# Substitutions in a nanobody designed against a CarD-like protein

The target was a bacterial CarD-like/TRCF RNAP-interacting domain-containing protein, possibly just one domain of it: MFHIGEKIIYPAHGIGIIDRIEEKIMIGRKESFYIIKIVENGATIMTPMDNADKVGLRGIASKKDVNKVLKIIRKVVPINLNENWNRRQKGYFNKIKTGSLFEIAEVYRDLCLLETEKGLSFGERKMLENARNLIICEIAEAKGIKLEKAERLVKKSLN

The starting nanobody: QVQLQESGGGSVQAGGSLRLSCVASGSISSFFQGDWYRQAPGKQRELVAGIDSKGAPSYGDFVKGRFTISRDNAKNTVYLQMDSLKPEDTAVYYCAAYGQDGELSLLLYWGHGTQVTVSS

Here is the predicted structure of the unmutated complex.
Amino acid sequence: MFHIGEKIIYPAHGIGIIDRIEEKIMIGRKESFYIIKIVENGATIMTPMDNADKVGLRGIASKKDVNKVLKIIRKVVPINLNENWNRRQKGYFNKIKTGSLFEIAEVYRDLCLLETEKGLSFGERKMLENARNLIICEIAEAKGIKLEKAERLVKKSLN
Amino acid sequence: QVQLQESGGGSVQAGGSLRLSCVASGSISSFFQGDWYRQAPGKQRELVAGIDSKGAPSYGDFVKGRFTISRDNAKNTVYLQMDSLKPEDTAVYYCAAYGQDGELSLLLYWGHGTQVTVSS
């Protein structure tokens, strides 16, 4: 259960704040909702409280988890060149949708490597930018540091 | 980005009528549900009326048959016809619209509000 004022991660959308808990009658049924404000773009999302786990809502990563993320980004993993491009793109998309910072870190690492070896399509570049932004924003929040410093930590890990 | 714009507010004598409109613009194909809320000075925001994707309306108890909500999906517009207005209906009226965010959540959009003033 999340509390009012708590910062959380909403999968694919990034950092949100629990603005309030509200009962509403929707489609003839009374439900309790988290009213969530997404920090980056100001969007308001209403999530039925019973759906919070299915959506994958979670707290901000611990500093320990951030260290694991940086280790994942640093790890040298070969790209499977035999894998179908469409299958690979779907796999990356699905990993980002889980909201797992570890899986997003794997996508980010893989796309960075693919960029240096083959270059990226427009869609791959958009996905790279999305994964990068999700990682940097959460690291900054988890460590209580500015975005610029979090960005430097992430770039340092790629080298 | 989706924006909601209310219109049709203004001043009217008690017993009069107003028709509020809420037009959605931007990248939205249809609303799952549209609501009208109101907030008088010093009071909590309260639900006036709602209309779902099937066109089924609901109303707050204080409405007592005086207001009618409707929608025009082709224009992405929700309407609130307000008849037999009373001074206690004086408030800022807000449109709220609910879009889907996947299967499990809703995106909530708010308009900026339109003032309704009813003189005795």
């Amino acid at each position: 259960m999340f509390h009012i004022g708590e910062k959380i991660i909403y999968p694919a959308h990034g950092i949100g704040i629990i603005d309030r808990i509200e009962e509403k009658i929707m489609i003839g049924r009374k439900e309790s909702f988290y009213i969530i404000k997404i920090v980056e773009n100001g969007a308001t999302i209403m999530t039925p409280m019973d759906n919070a786990d299915k959506v994958g809502l979670r707290g901000i990563a611990s500093k320990k988890d951030v260290n694991k993320v940086l280790k994942i980004i640093r790890k040298v993993v070969p790209i499977n060149l035999n894998e179908n491009w469409n299958r690979r793109q779907k796999g990356y998309f699905n990993k980002i949708k889980t909201g797992s910072l570890f899986e997003i870190a794997e996508v980010y690492r893989d796309l960075c490597l693919l960029e240096t070896e083959k270059g990226l399509s427009f869609g791959e570049r958009k996905m790279l930018e999305n994964a990068r932004n999700l990682i940097i924003c959460e690291i900054a929040e988890a460590k209580g540091i500015k975005l610029e410093k979090a960005e430097r930590l992430v770039k340092k890990s790629l080298n | 980005q989706v924006q909601l714009q209310e219109s049709g507010g203004g001043s009217v004598q008690a017993g009069g009528s107003l028709r509020l409109s809420c037009v959605a613009s931007g990248s939205i194909s249809s609303f799952f549900q549209g609501d009208w809320y109101r907030q008088a000075p010093g009071k909590q925001r309260e639900l006036v009326a709602g209309i779902d994707s099937k066109g089924a309306p609901s109303y707050g108890d204080f409405v007592k048959g005086r207001f009618t909500i409707s929608r025009d999906n082709a224009k992405n517009t929700v309407y609130l016809q307000m008849d037999s207005l009373k001074p206690e209906d004086t408030a800022v009226y807000y449109c709220a619209a609910y879009g889907q965010d996947g299967e499990l959540s809703l995106l909530l959009y708010w308009g900026h509000g339109t003032q309704v003033t009813v003189s005795s």

All structures and outcomes here were predicted, and none was tested experimentally. Numbering runs sequentially along each chain, without an antibody scheme.

The site lay mainly on the target's β-strands. CDR3 made backbone hydrogen bonds with target T44 and M46, and reached target Y10, H13 and the helical residues N51, K54 and V55. CDR1 rested against target M26 and I27, and framework Y37 hydrogen-bonded to target K24.

## D52->Y

D52->Y in CDR2 weakened predicted binding. The aspartate had no persistent target contact, and the mutant could not be placed reliably, so the contacts offered no explanation.

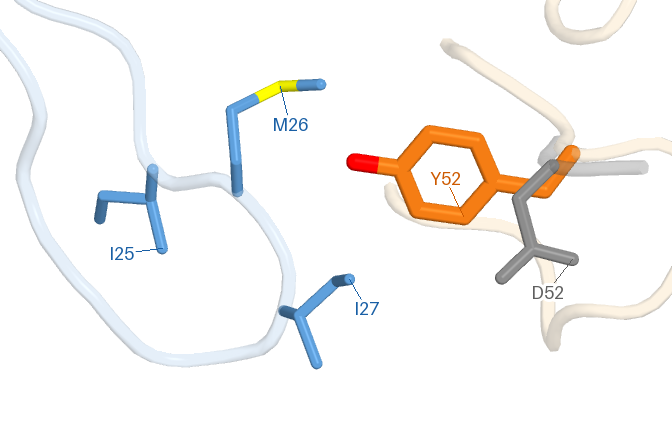
D52->Y near target I25, M26 and I27, with the old side chain gray, the new one orange and target residues blue. Throughout, dashed lines are the polar contacts of just the one model drawn; the text follows the consensus of the predictions, so the two can differ.

## Y98->N and L104->Y

Predicted affinity fell sharply with Y98->N and L104->Y, both in CDR3. Y98 had hydrogen-bonded to target K24 and lain against K24, M26 and M46, while L104 had met the target helix. No dependable complex emerged. Asparagine lacks the ring's broad surface, but either substitution could have been responsible.

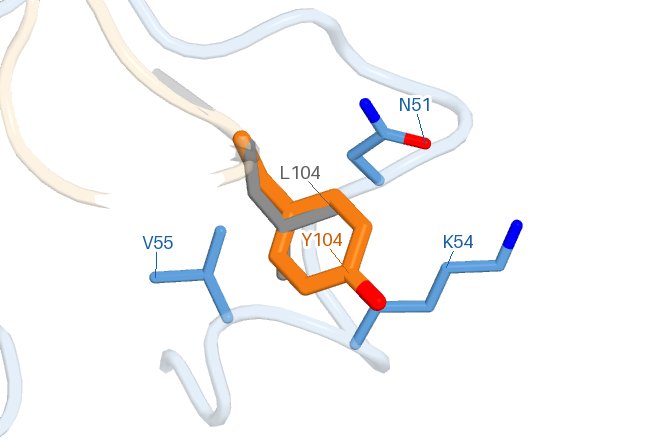
L104->Y with target N51, K54 and V55.

## L107->F

With L107->F in CDR3, predicted binding was much weaker. The leucine had rested on target I45. This mutant's position on the target was too uncertain to show what the ring did.

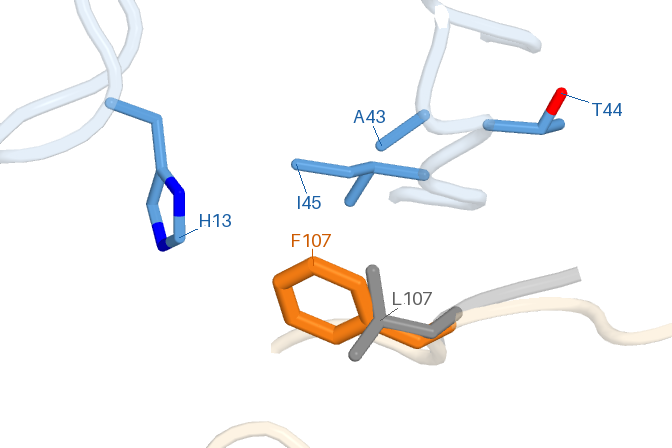
L107->F with target H13, A43, T44 and I45.

## S58->H

S58->H in CDR2 raised predicted affinity, and this mutant became the working design. Serine had made no lasting contact, whereas the larger histidine lay against target I25, probably covering exposed nonpolar surface. Binder Q33 also gained a hydrogen bond to the target I27 backbone, and L106 settled against target M26 and M46, although S105 and L107 lost some packing.

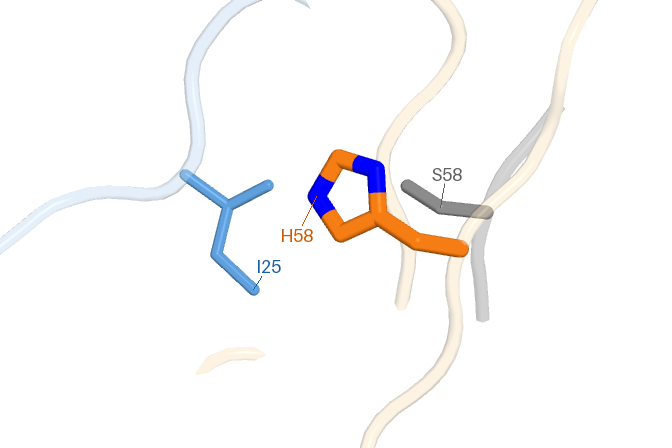
S58->H beside target I25.

## Y98->W and L104->Y

Pairing Y98->W with L104->Y gave weaker predicted binding. Tryptophan kept target M46 but lost K24 and M26. Y104 still met the target helix, without the backbone hydrogen bond to N51. Binder Q33 and Y37 also lost their hydrogen bonds to the target, suggesting a disturbance beyond the substituted positions.

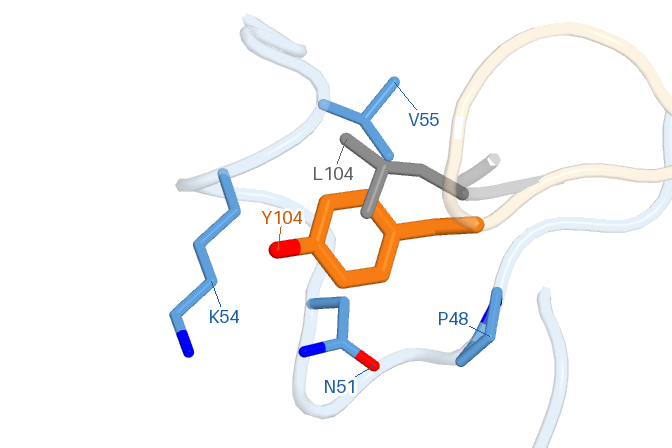
L104->Y with target P48, N51, K54 and V55.

## L106->A

Predicted affinity dropped with L106->A in CDR3. The backbone hydrogen bond to target M46 survived, but side-chain contact with M26 and M46 disappeared. A methyl group was apparently too small to cover these methionines.

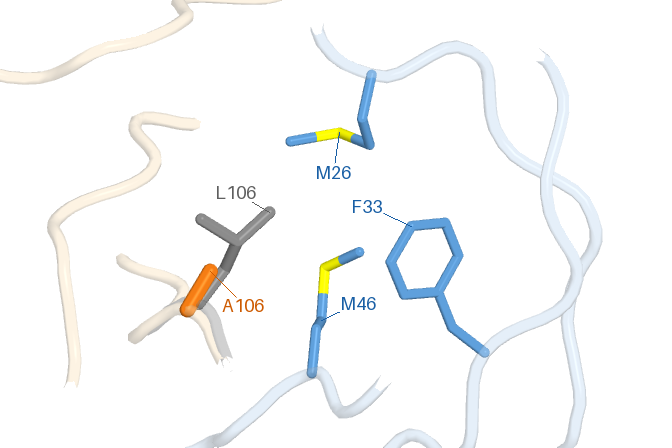
L106->A with target M26, F33 and M46.

## L106->Y and L108->E

Together, L106->Y and L108->E in CDR3 strengthened predicted binding, and both entered the working design. Tyrosine kept the leucine's contacts and added target F33. Glutamate preserved the backbone bond to target T44 and the packing against T44 and M46, while forming salt bridges with R20 and K24, despite nearby target E22. Binder Y98 lost its packing against K24. Better nonpolar coverage and charge pairing could each have contributed.

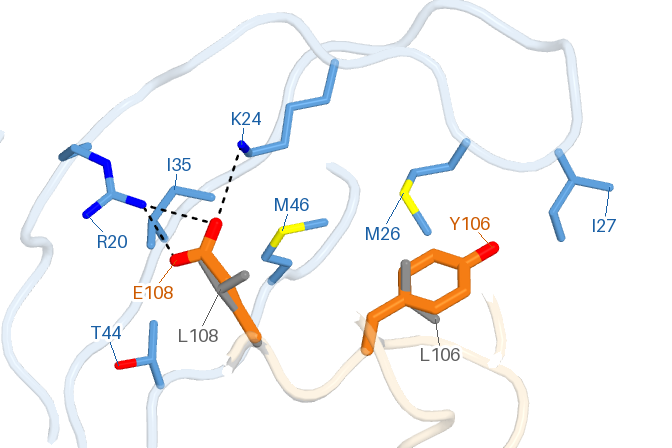
L106->Y and L108->E with target R20, K24, M26, I27, I35, T44 and M46.

## D101->E

Predicted affinity rose with D101->E in CDR3, which was carried forward. The aspartate, initially hydrogen-bonded to target Y10 and H13, by now only grazed them and I45. Glutamate hydrogen-bonded to H13 and lay against I45, presumably helped by its extra methylene.

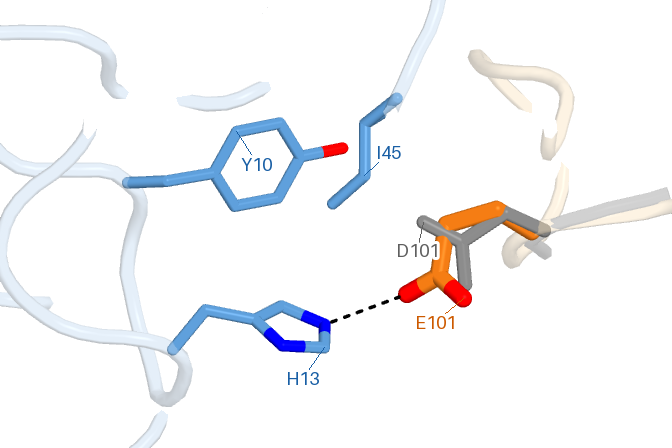
D101->E with target Y10, H13 and I45.

## D52->L and E108->R

The mutant carrying D52->L and E108->R had weaker predicted binding. Leucine gained contact with target I27. Arginine paired with target E22, but gave up the glutamate's salt bridges and sat near the like-charged R20. Binder D35 picked up target K24, while Y106 traded packing against M46 for I27. The charge reversal was a plausible cause, though it was not tested alone.

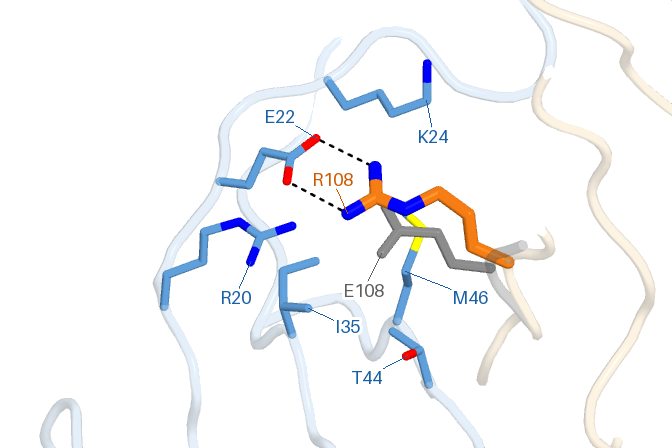
E108->R with target R20, E22, K24, I35, T44 and M46.

## E101->V and Y106->I

E101->V combined with Y106->I lowered predicted affinity. Isoleucine retained all the tyrosine's target partners, but valine, short and unable to hydrogen-bond through its side chain, only brushed target H13 and I45. That pointed toward position 101, without clearing the isoleucine.

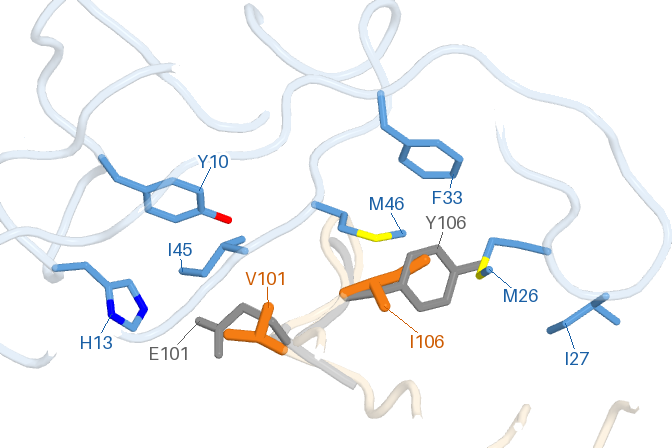
Y106->I and E101->V with target Y10, H13, M26, I27, F33, I45 and M46.

## S105->H

Predicted binding weakened with S105->H in CDR3. Serine had hydrogen-bonded to target Y10 and T47. Histidine kept only the Y10 bond, while pressing against Y10, I45 and T47. Binder E101 lost its packing against target I45, as did L104 against N51, so the ring may have crowded the loop.

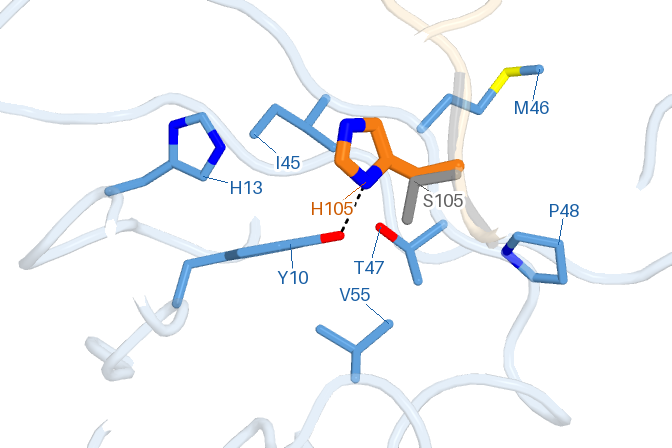
S105->H with target Y10, H13, I45, M46, T47, P48 and V55.

## D52->Y in the later design

This time D52->Y left predicted affinity essentially unchanged. The aspartate had skimmed target I27 and G28. Tyrosine rested on I27, and binder F32 gained contact with target M26, with no evident benefit. The working design kept its aspartate.

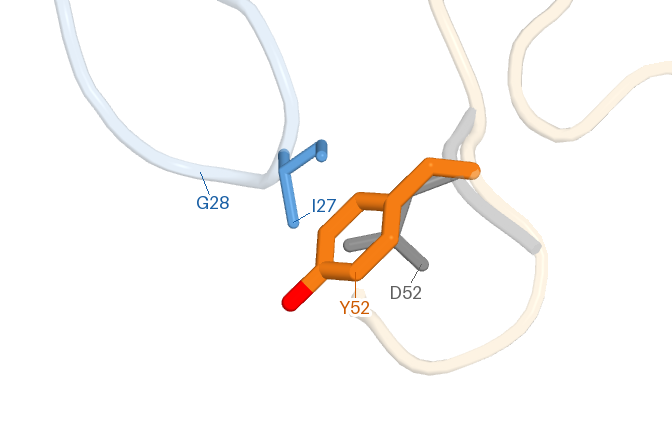
D52->Y beside target I27 and G28.

## L107->F in the later design

Repeating L107->F made little difference to predicted binding, and it was not adopted. Leucine had been only loosely associated with the target, whereas phenylalanine lay against H13, A43 and I45. Binder E101 exchanged target I45 for Y10. The surrounding substitutions had perhaps made the interface more tolerant of the ring.

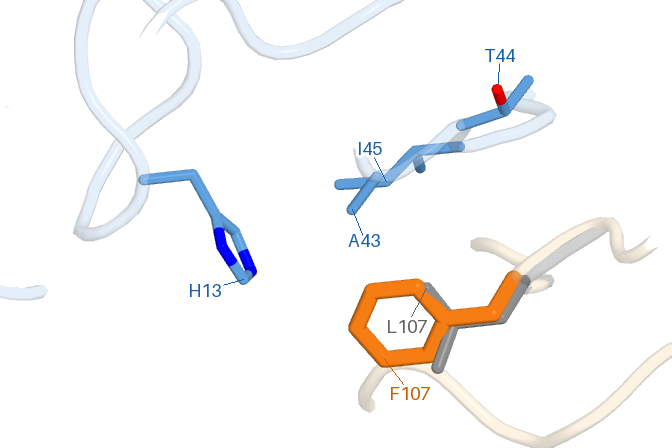
L107->F with target H13, A43, T44 and I45.

## Y98->S and S105->V

Y98->S with S105->V caused a large fall in predicted affinity. No reliable binding arrangement was found. The pair removed the ring that had covered target M26 and M46, along with the hydroxyls that had been placed to bond with K24, Y10 and T47. Their separate costs remained unknown.

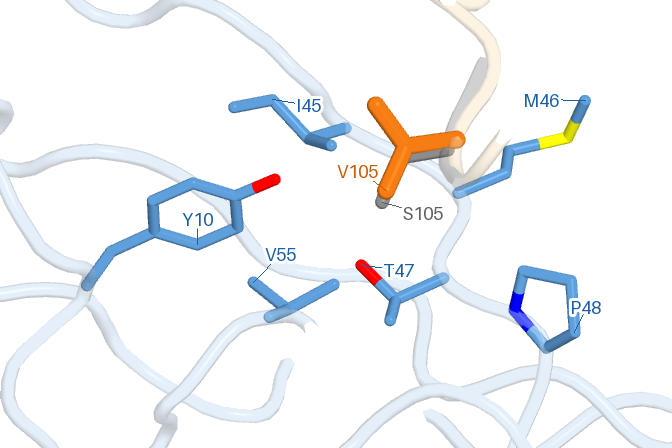
S105->V with target Y10, I45, M46, T47, P48 and V55.

## L104->Y

On its own, L104->Y left predicted binding about the same, and leucine stayed. Tyrosine reproduced the backbone bond to target N51 and the contacts with N51, K54 and V55. This suggested that position 98 had driven the losses in the earlier pairs, although their backgrounds differed.

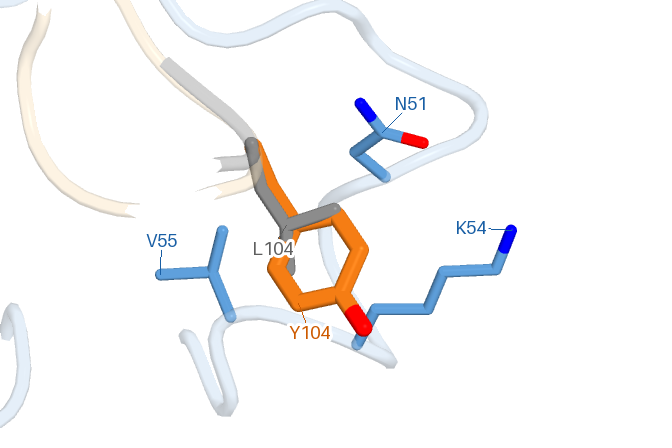
L104->Y with target N51, K54 and V55.

## E101->D and G102->N

Predicted affinity declined with E101->D and G102->N in CDR3. Aspartate hydrogen-bonded to target Y10 but gave up H13 and I45. Asparagine only grazed Y10, where glycine had made no regular contact. This fitted a preference for the longer acid, though losing glycine's flexibility might also have mattered.

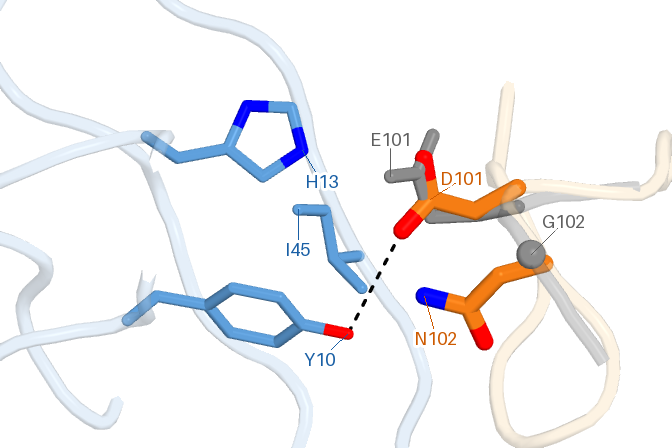
E101->D and G102->N with target Y10, H13 and I45.

## Q100->R

Q100->R in CDR3 had no appreciable effect on predicted binding and was set aside. Neither side chain engaged the target consistently, so the added charge apparently had no partner there.

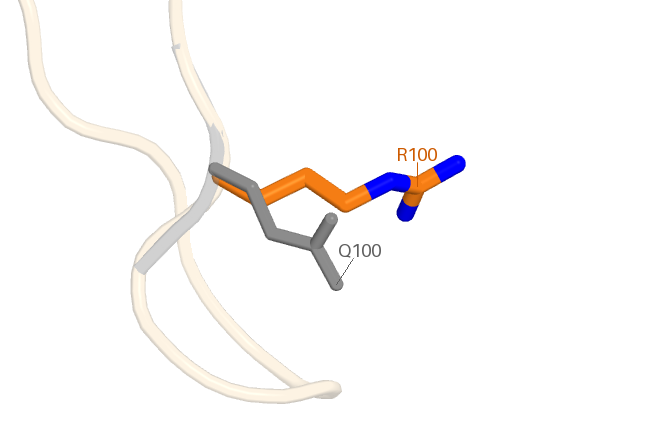
Q100->R, with no target residue close enough to be drawn.

## Q33->M and E101->Q

Predicted binding was far weaker with Q33->M in CDR1 and E101->Q. Binder Q33 had hydrogen-bonded to the backbone of target I25 and I27 and rested against M26, and methionine kept none of this. Q101 retained the glutamate's contacts. New bonds from binder D52 and S53 to the target backbone did not compensate. Losing the Q33 amide was the likelier cause, although a role for the charge at 101 could not be excluded.

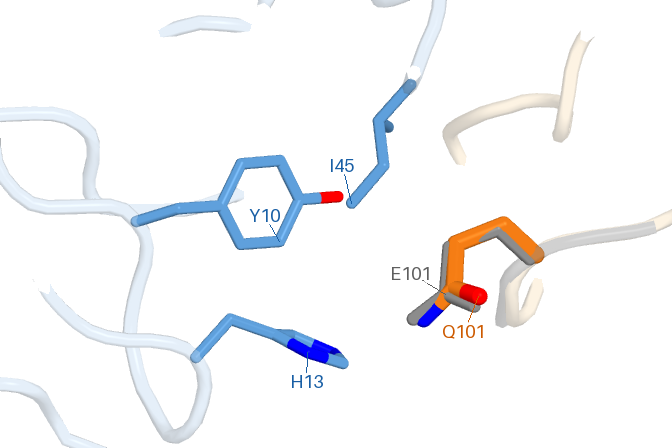
E101->Q with target Y10, H13 and I45.

## What the target wants from a binder

The best design carried S58->H, D101->E, L106->Y and L108->E. Its predicted binding was far stronger than the starting nanobody's, with a confidently modelled interface.

Its sequence: QVQLQESGGGSVQAGGSLRLSCVASGSISSFFQGDWYRQAPGKQRELVAGIDSKGAPHYGDFVKGRFTISRDNAKNTVYLQMDSLKPEDTAVYYCAAYGQEGELSYLEYWGHGTQVTVSS

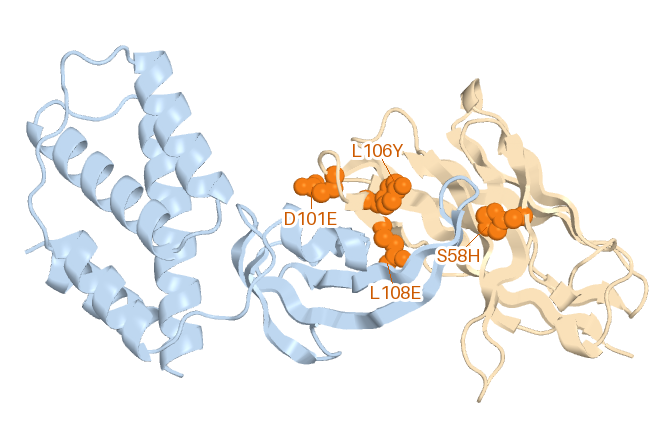
The whole final complex, with the target pale blue, the binder pale orange and side chains that differ from the start as orange spheres.

The predictions favored a CDR3 whose backbone paired with target T44 and M46, with substantial side chains covering M26 and M46. That meant tyrosine at binder position 98, which also bonded to target K24, and a large hydrophobic or aromatic residue at 106. Histidine at 58 extended the coverage to target I25.

Around this core, they favored polar groups of the right reach: glutamine at 33 for the target I25 and I27 backbone, glutamate at 101 for H13, a small serine at 105 for Y10 and T47, and glutamate at 108 for R20 and K24. Leucine or tyrosine at 104 suited the target helix. The evidence at 33, 98 and 108 came only from paired substitutions.

The predictions argued against alanine at 106 and histidine at 105 and, less certainly, against replacing Q33 or Y98, shortening E101 or reversing the charge at 108. Arginine at 100 added nothing, and aromatic rings at 52 and 107 were neutral at best, even when they made new contacts.